# A nanobody against a RidA family protein

The target is a RidA family protein from Pseudomonadota, possibly one domain of it.

Target sequence: MSTVVRGGDFLFVRGLTAVDPQSGERVRGTTASETRQILTHLKQLLEAAGSSLERVVKVNVWLHSMLEAPNMNEVYARFFSDPPPARTVCGARLPDGVKVIIECTALA

The site combines a loop region (Asp20 and Glu25 to Thr30) with a helical face that includes Arg36, Gln37, Thr40, Lys43, Arg78 and Phe79. The binder is a nanobody whose framework lies against the loop region while its binding loops, the CDRs, mostly meet the helices.

Starting binder sequence: EVQLLESGGGLVQPGGSLRLSCAASGRTISFDYMAWFRQAPGKERELVSEINSGGSTYYADSVKGRFTISRDNSKNTLYLQMNSLKPEDTAVYYCNAFSGVKPSPLGYWGQGTLVTVSS

Backbone model:
Amino acid sequence: MSTVVRGGDFLFVRGLTAVDPQSGERVRGTTASETRQILTHLKQLLEAAGSSLERVVKVNVWLHSMLEAPNMNEVYARFFSDPPPARTVCGARLPDGVKVIIECTALA
Amino acid sequence: EVQLLESGGGLVQPGGSLRLSCAASGRTISFDYMAWFRQAPGKERELVSEINSGGSTYYADSVKGRFTISRDNSKNTLYLQMNSLKPEDTAVYYCNAFSGVKPSPLGYWGQGTLVTVSS
């Protein structure tokens, strides 16, 4: 399954979990630390594809609990310019141990 | 440009102590967050402790009261004092740091230092 797919003028990034981008192994932490790992990895993926975080237009965030949204938001705000991309945040049953999944759409 | 270099790992008996260090090489960067993660064989890499630039700390429940995180901003160095070590603390310990300045936050990982707790 592809991590980044180009469709027309856009790049679609699959739901990312906290991983070491070199080994691909899962990294477990707090909601905040998982958010930091995911968004750092997203930045690297977009740059490798010729894009950037500044070109992101839509983000979907999935949390194991909506009570954790403030912890995610504190970190998230450090990665995106003002105005931020359009965003949806939802609670969901996530894979065992995962606290955050983030996917996005960016201009190519 | 920036590399994180861990040191201080080794073999220690249960109940013993070790002090891990992580130095940022290259140019000086102000990190908003620095953290220790660990990965035991066959397990996921997990957060052990973190500290922000203002000195606020977090500890995983499994290490509270035994481990102390600190940083020396003048040397751009992160420390983990590990006391009362247990066999389940055996892992490769990784230094992790973020410079969270918008719009382009940067994160770095070290190569890891092995801690083995056994008799």

Numbering runs sequentially along each chain, not by an antibody scheme. Mutated positions belong to the binder, and the residues they touch belong to the target. Every structure and binding outcome here comes from a model, not from measurement.

## CDR3 at the helical face

The first mutant is P103G, replacing a proline that only grazes Glu54. With it applied, binding is predicted to be enhanced, and it becomes the running best. Gly103 grazes Glu54 and Arg78, while the binder's Trp109 gains packing on Asp20 and its Lys102 loses contact with Ala77 and Arg78. A more flexible backbone may let CDR3 settle differently.

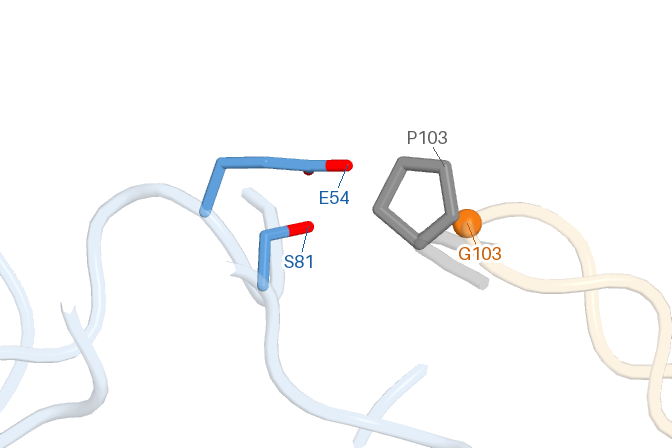
P103G near the target's Glu54 and Ser81, with the old side chain gray, the new one orange and target residues blue. The close-ups each come from a single predicted structure, whose polar contacts are dashed; the text counts only contacts that most of the models share.

In G100S/S104I/P105S, the original Gly100 brushes Arg78, Ser104 brushes Lys43, and Pro105 packs on Lys43 and Phe79. Against the running best, this mutant loses on predicted affinity. Ser100 and Ile104 find no steady partner, and Ser105 hardly reaches either of the proline's, so lost packing may be responsible.

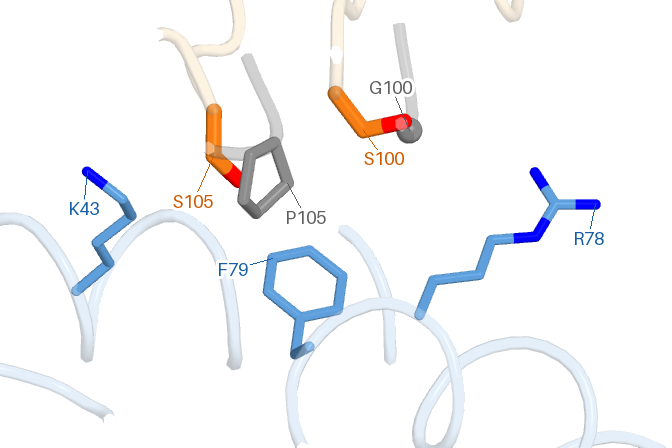
P105S and G100S with the target's Lys43, Arg78 and Phe79.

P105S alone tests that proline against Lys43 and Phe79. The interface is expected to become weaker. Serine keeps Phe79 and hydrogen-bonds to the Arg78 backbone, but this apparently cannot replace the ring's rigidity or its packing on Lys43.

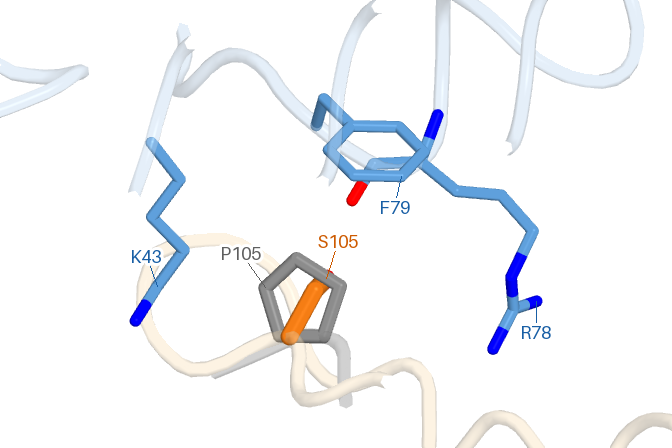
P105S with the target's Lys43, Arg78 and Phe79.

## CDR1 and CDR2 around Arg36 and Arg78

D32V/Y33F/S104F changes Asp32, salt-bridged to Arg78, Tyr33, packed on Arg36, and Ser104, which skims Lys43. It leaves a much weaker predicted binder. Phe33 still packs, but Val32 cannot pair with the arginine, Phe104 has no steady contact, and the binder's Pro105 loses Phe79. The missing salt bridge is one plausible cause.

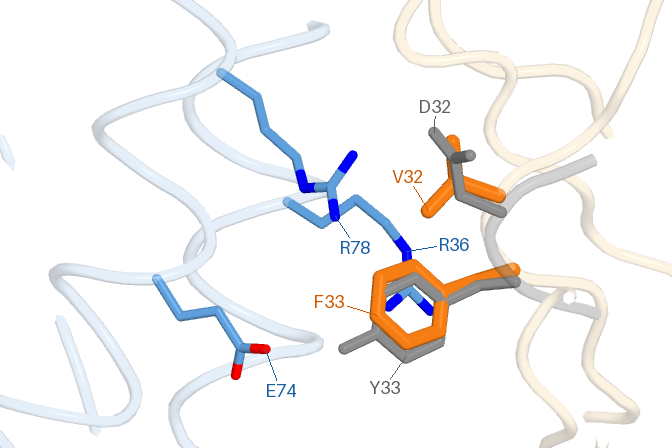
Y33F and D32V with the target's Arg36, Glu74 and Arg78.

In E50Q/N96K/G107S, Glu50 starts out lightly touching Ser33 and Arg36, Asn96 hydrogen-bonds to Gln37, and Gly107 grazes Thr40. With these mutations in place, predicted binding is far weaker than for the running best. The model cannot place the binder reliably. Removing an acid and adding a lysine may suit this arginine-rich surface poorly.

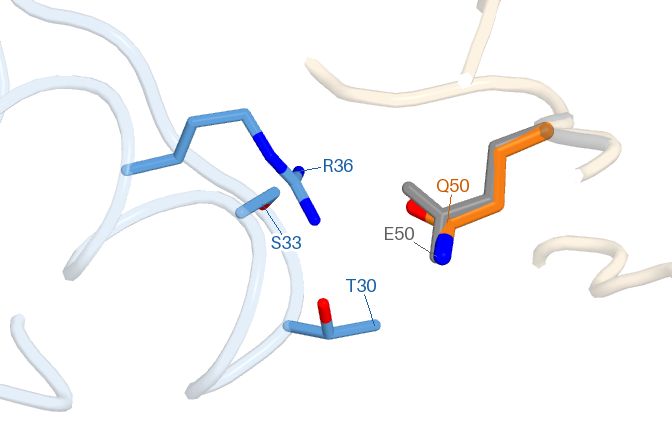
E50Q laid onto the running best's pose, with the target's Thr30, Ser33 and Arg36.

## CDR3 across Gln37, Thr40 and Phe79

S104I/P105S/G107L replaces Ser104, brushing Lys43, Pro105, packed on Lys43 and Phe79, and Gly107, brushing Thr40. The model suggests higher affinity than before, and all three mutations carry forward. Leu107 packs on Gln37 and Thr40, Ser105 keeps Phe79, and Ile104 has no steady partner. Some contacts disappear, including the hydrogen bond from the binder's Asn96 to Gln37. Since P105S alone is unfavorable, leucine filling space against the helix is the likeliest explanation, though it is not tested alone.

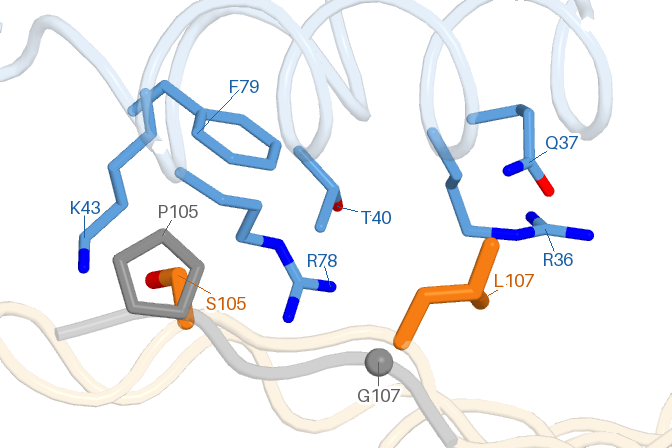
P105S and G107L with the target's Arg36, Gln37, Thr40, Lys43, Arg78 and Phe79.

Y58F/G100N/L107P alters Tyr58 on Thr30, Gly100 near Arg78, and Leu107 on Gln37 and Thr40. Binding is predicted to be sharply reduced. Phe58 and Asn100 keep similar contacts, but Pro107 only skims Gln44, the pose shifts, and the binder's Asp32 loses its salt bridge. Proline may both remove packing and distort the loop.

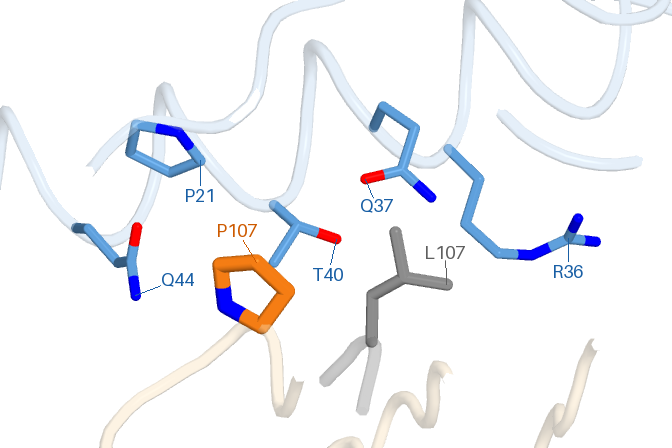
L107P with the target's Pro21, Arg36, Gln37, Thr40 and Gln44.

F98K replaces a ring packed on Arg36 and Phe79. This mutant loses heavily on predicted affinity, and no dependable pose emerges. An aromatic face can lie against both arginine and phenylalanine, whereas lysine probably brings repulsion from Arg36.

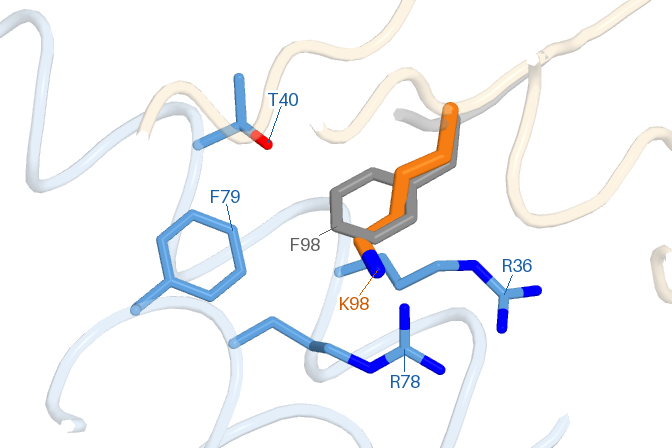
F98K laid onto the running best's pose, with the target's Arg36, Thr40, Arg78 and Phe79.

Y33I/F98G/L107V trims Tyr33, which packs on Arg36 and hydrogen-bonds to Glu74, Phe98 on Arg36 and Phe79, and Leu107 on Gln37 and Thr40. The interface is expected to become much weaker. The binder's placement is uncertain, perhaps because both rings against Arg36 vanish together.

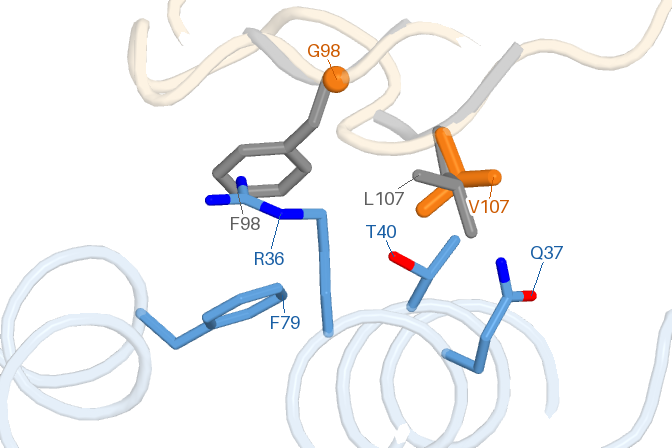
L107V and F98G with the target's Arg36, Gln37, Thr40 and Phe79.

E50Q/G100D/L106Y changes Glu50, now salt-bridged to Arg36, Gly100, grazing Arg78, and Leu106, which has no steady partner. It leaves a far weaker binder in the model, again without a trustworthy pose. Neutral glutamine cannot form the salt bridge, but the other mutations could matter as much.

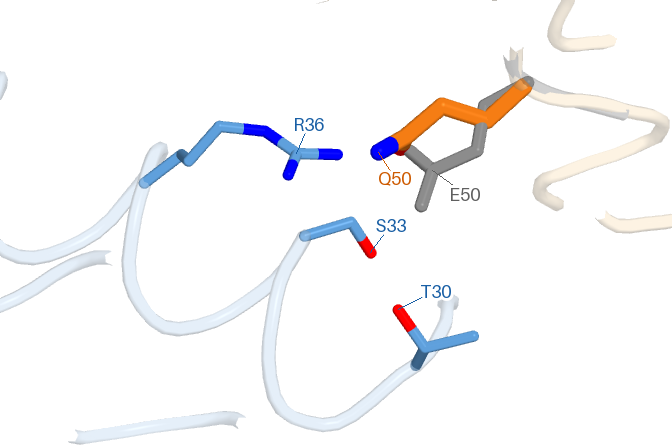
E50Q laid onto the running best's pose, with the target's Thr30, Ser33 and Arg36.

L107V alone shortens the leucine on Gln37 and Thr40. Predicted binding is about the same as for the running best, which keeps leucine. Valine packs on both residues and on Arg36, and its backbone hydrogen-bonds to Thr40. This tolerance points to the lost rings as the trouble in Y33I/F98G/L107V.

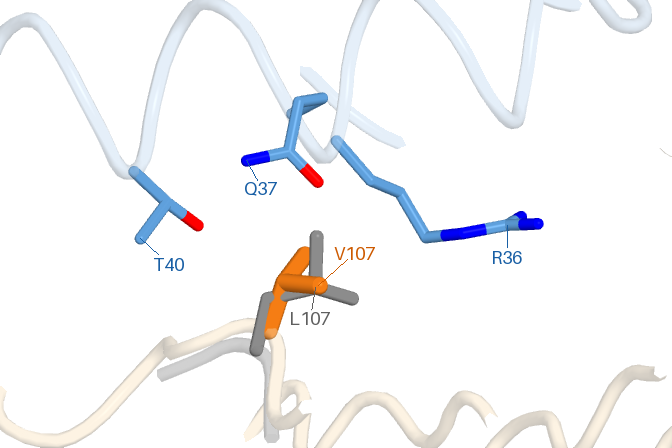
L107V with the target's Arg36, Gln37 and Thr40.

S105Y enlarges the serine resting on Phe79. The model suggests that it leaves affinity lower than before. Tyrosine packs on Lys43, Leu53, Arg78 and Phe79 and hydrogen-bonds to the Arg78 backbone. These added contacts do not explain the loss, although so large a ring may strain the loop.

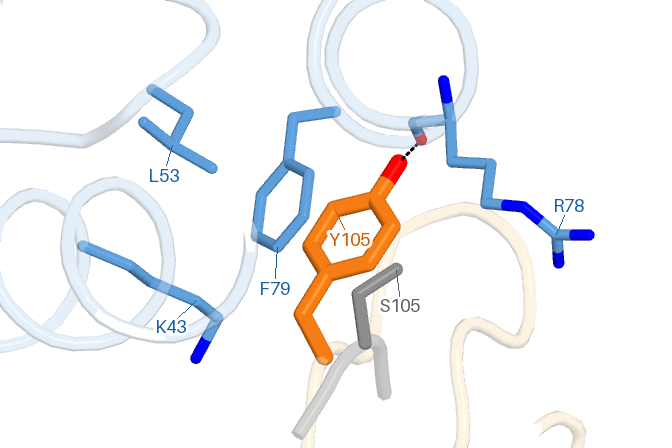
S105Y with the target's Lys43, Leu53, Arg78 and Phe79.

G100S/S105T/L107Y changes Gly100 near Arg78, Ser105 on Phe79, and Leu107 on Gln37 and Thr40. Binding is predicted to be enhanced, making this the running best. Ser100 packs on Arg78, Thr105 holds Phe79, and Tyr107 adds a hydrogen bond to Gln37 while retaining leucine's packing. Each may contribute a closer fit, but their shares cannot be separated.

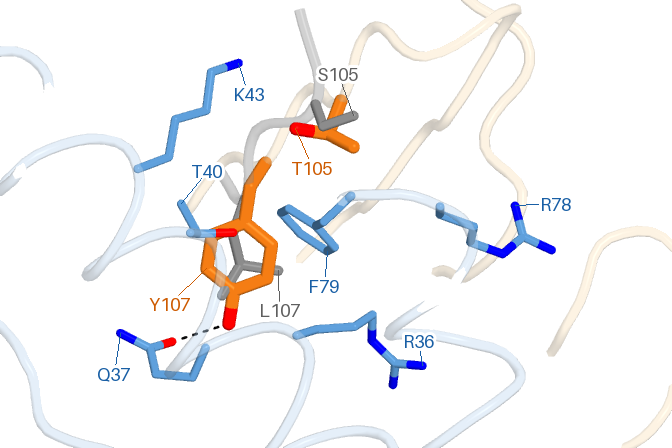
L107Y and S105T with the target's Arg36, Gln37, Thr40, Lys43, Arg78 and Phe79.

## CDR2 at Thr30

Y58N replaces the ring packed on Thr30. Against the running best, it loses on predicted affinity. Asparagine scarcely reaches Thr30, the binder's Leu47 loses that contact too, and its Glu50 no longer pairs with Arg36. The tyrosine seems to support its neighbors as well as touch the target.

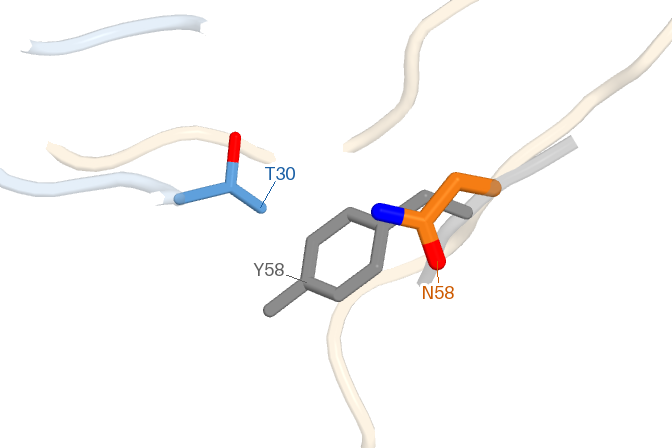
Y58N with the target's Thr30.

## CDR1 and CDR3 around the helical arginines

D32E/Y33I/S100V alters Asp32, packed and salt-bridged on Arg78, Tyr33 on Arg36, and Ser100 on Arg78. The interface is expected to be neither stronger nor weaker, and the mutations are not kept. Glu32 preserves the salt bridge, Ile33 packs on Arg36, and Val100 packs on Arg78 with a backbone hydrogen bond. Retaining charge and packing appears sufficient in this combination.

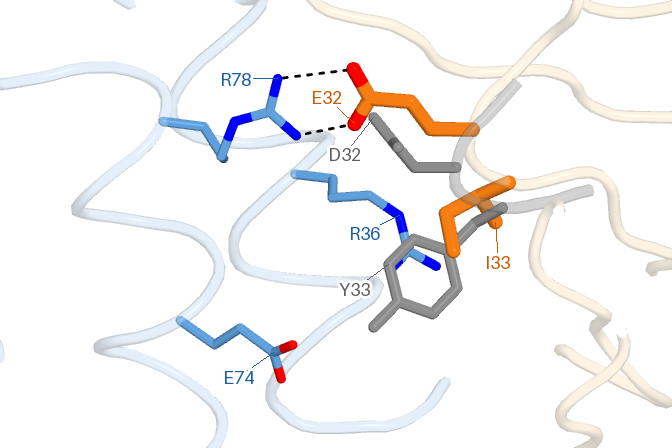
Y33I and D32E with the target's Arg36, Glu74 and Arg78.

T105D swaps the threonine on Phe79 for an acid. It leaves a much weaker predicted binder, with no reliable pose. Despite the nearby Lys43 and Arg78, shielding a carboxylate from water against a phenyl ring is probably costly.

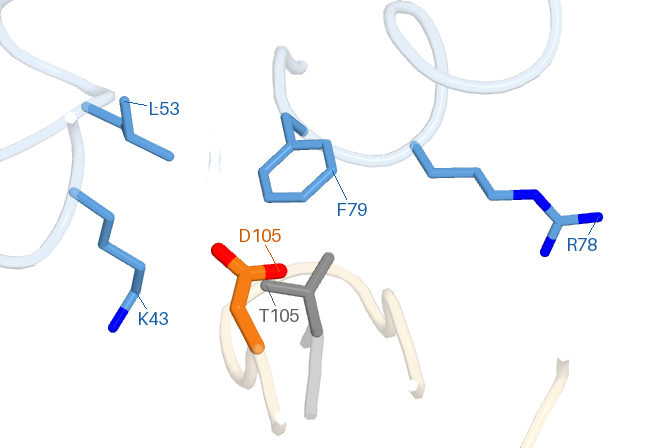
T105D with the target's Lys43, Leu53, Arg78 and Phe79.

D32Y/Y33L/Y107R replaces Asp32, paired with Arg78, Tyr33 on Arg36, and Tyr107 on Gln37 and Thr40. Computed binding is far weaker than for the running best, and the pose is unresolved. Losing an acid while adding arginine plausibly works against the site's positive charge.

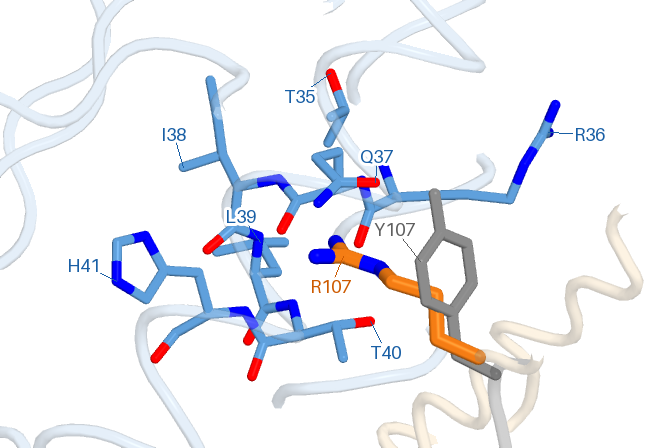
Y107R laid onto the running best's pose, with the target's helix from Thr35 to His41.

Y33D puts an acid in place of the ring on Arg36. The model suggests much lower affinity than before. Asp33 packs on Arg36 and forms salt bridges with both Arg36 and Arg78, but the binder's Asp32 loses its own, and its Trp109 leaves Val27. Adjacent acids may compete, and the new pairings apparently cannot replace a larger hydrophobic surface.

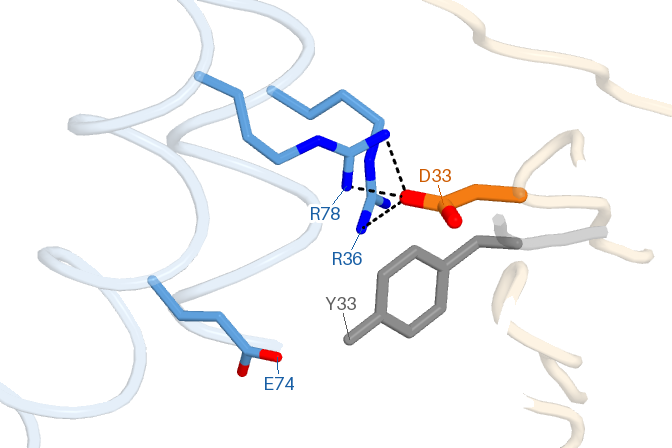
Y33D with the target's Arg36, Glu74 and Arg78.

S100D replaces the serine packed on Arg78. Binding is predicted to be greatly reduced. Aspartate only grazes the arginine and forms no salt bridge, while the binder's Phe98, Thr105 and Trp109 lose packing on Arg78, Phe79 and Val27, respectively. An unpaired charge here may unsettle CDR3.

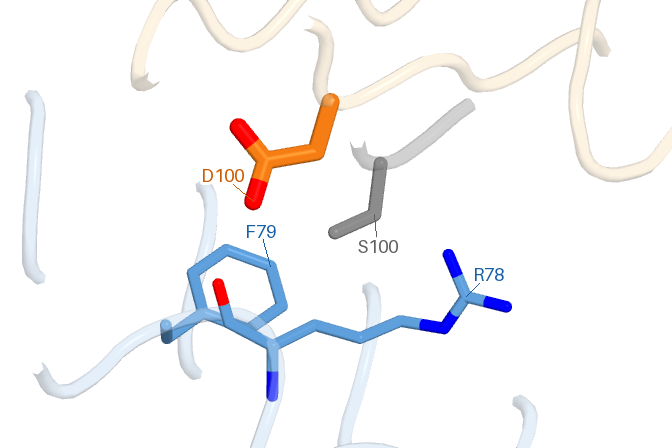
S100D with the target's Arg78 and Phe79.

## The whole interface

The best design overall carries G100S/P103G/S104I/P105T/G107Y, all in CDR3. It is predicted to bind far better than the starting nanobody, with a confidently modelled interface.

Final binder sequence: EVQLLESGGGLVQPGGSLRLSCAASGRTISFDYMAWFRQAPGKERELVSEINSGGSTYYADSVKGRFTISRDNSKNTLYLQMNSLKPEDTAVYYCNAFSSVKGITLYYWGQGTLVTVSS

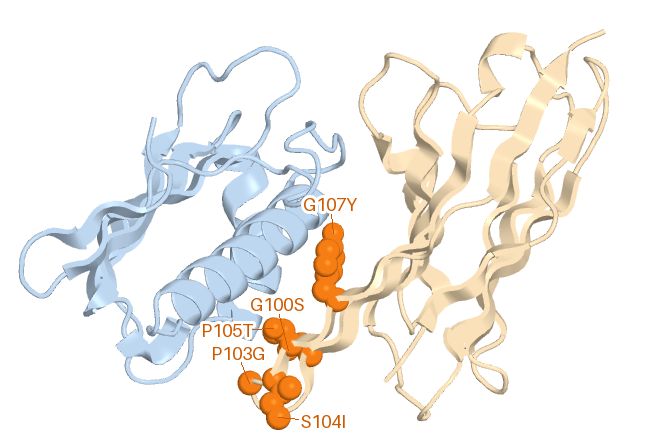
The final complex, with the target pale blue, the binder pale orange and side chains that differ from the start as orange spheres.

The predictions favor keeping the binder's Phe98 against Arg36, Arg78 and Phe79, and its Tyr58 on Thr30. Position 33 suits a substantial hydrophobic side chain on Arg36. Position 107 suits leucine, valine or tyrosine against Gln37 and Thr40, and positions 100 and 105 suit compact, uncharged residues. Glycine is preferred over proline at 103.

Acids at binder positions 32 and 50 pair with Arg78 and Arg36 and look worth keeping, though neither is changed alone. The framework contacts, including the salt bridges from the binder's Glu44 to Arg26 and Arg28 and from its Arg45 to Asp20, remain in the final model but are untested.

The predictions disfavor aspartate at 33, 100 or 105, lysine at 98, tyrosine at 105 and, less certainly, proline or arginine at 107. Although the site is rich in arginine, it appears to want close, uncharged packing, with acids only where they pair without displacing it.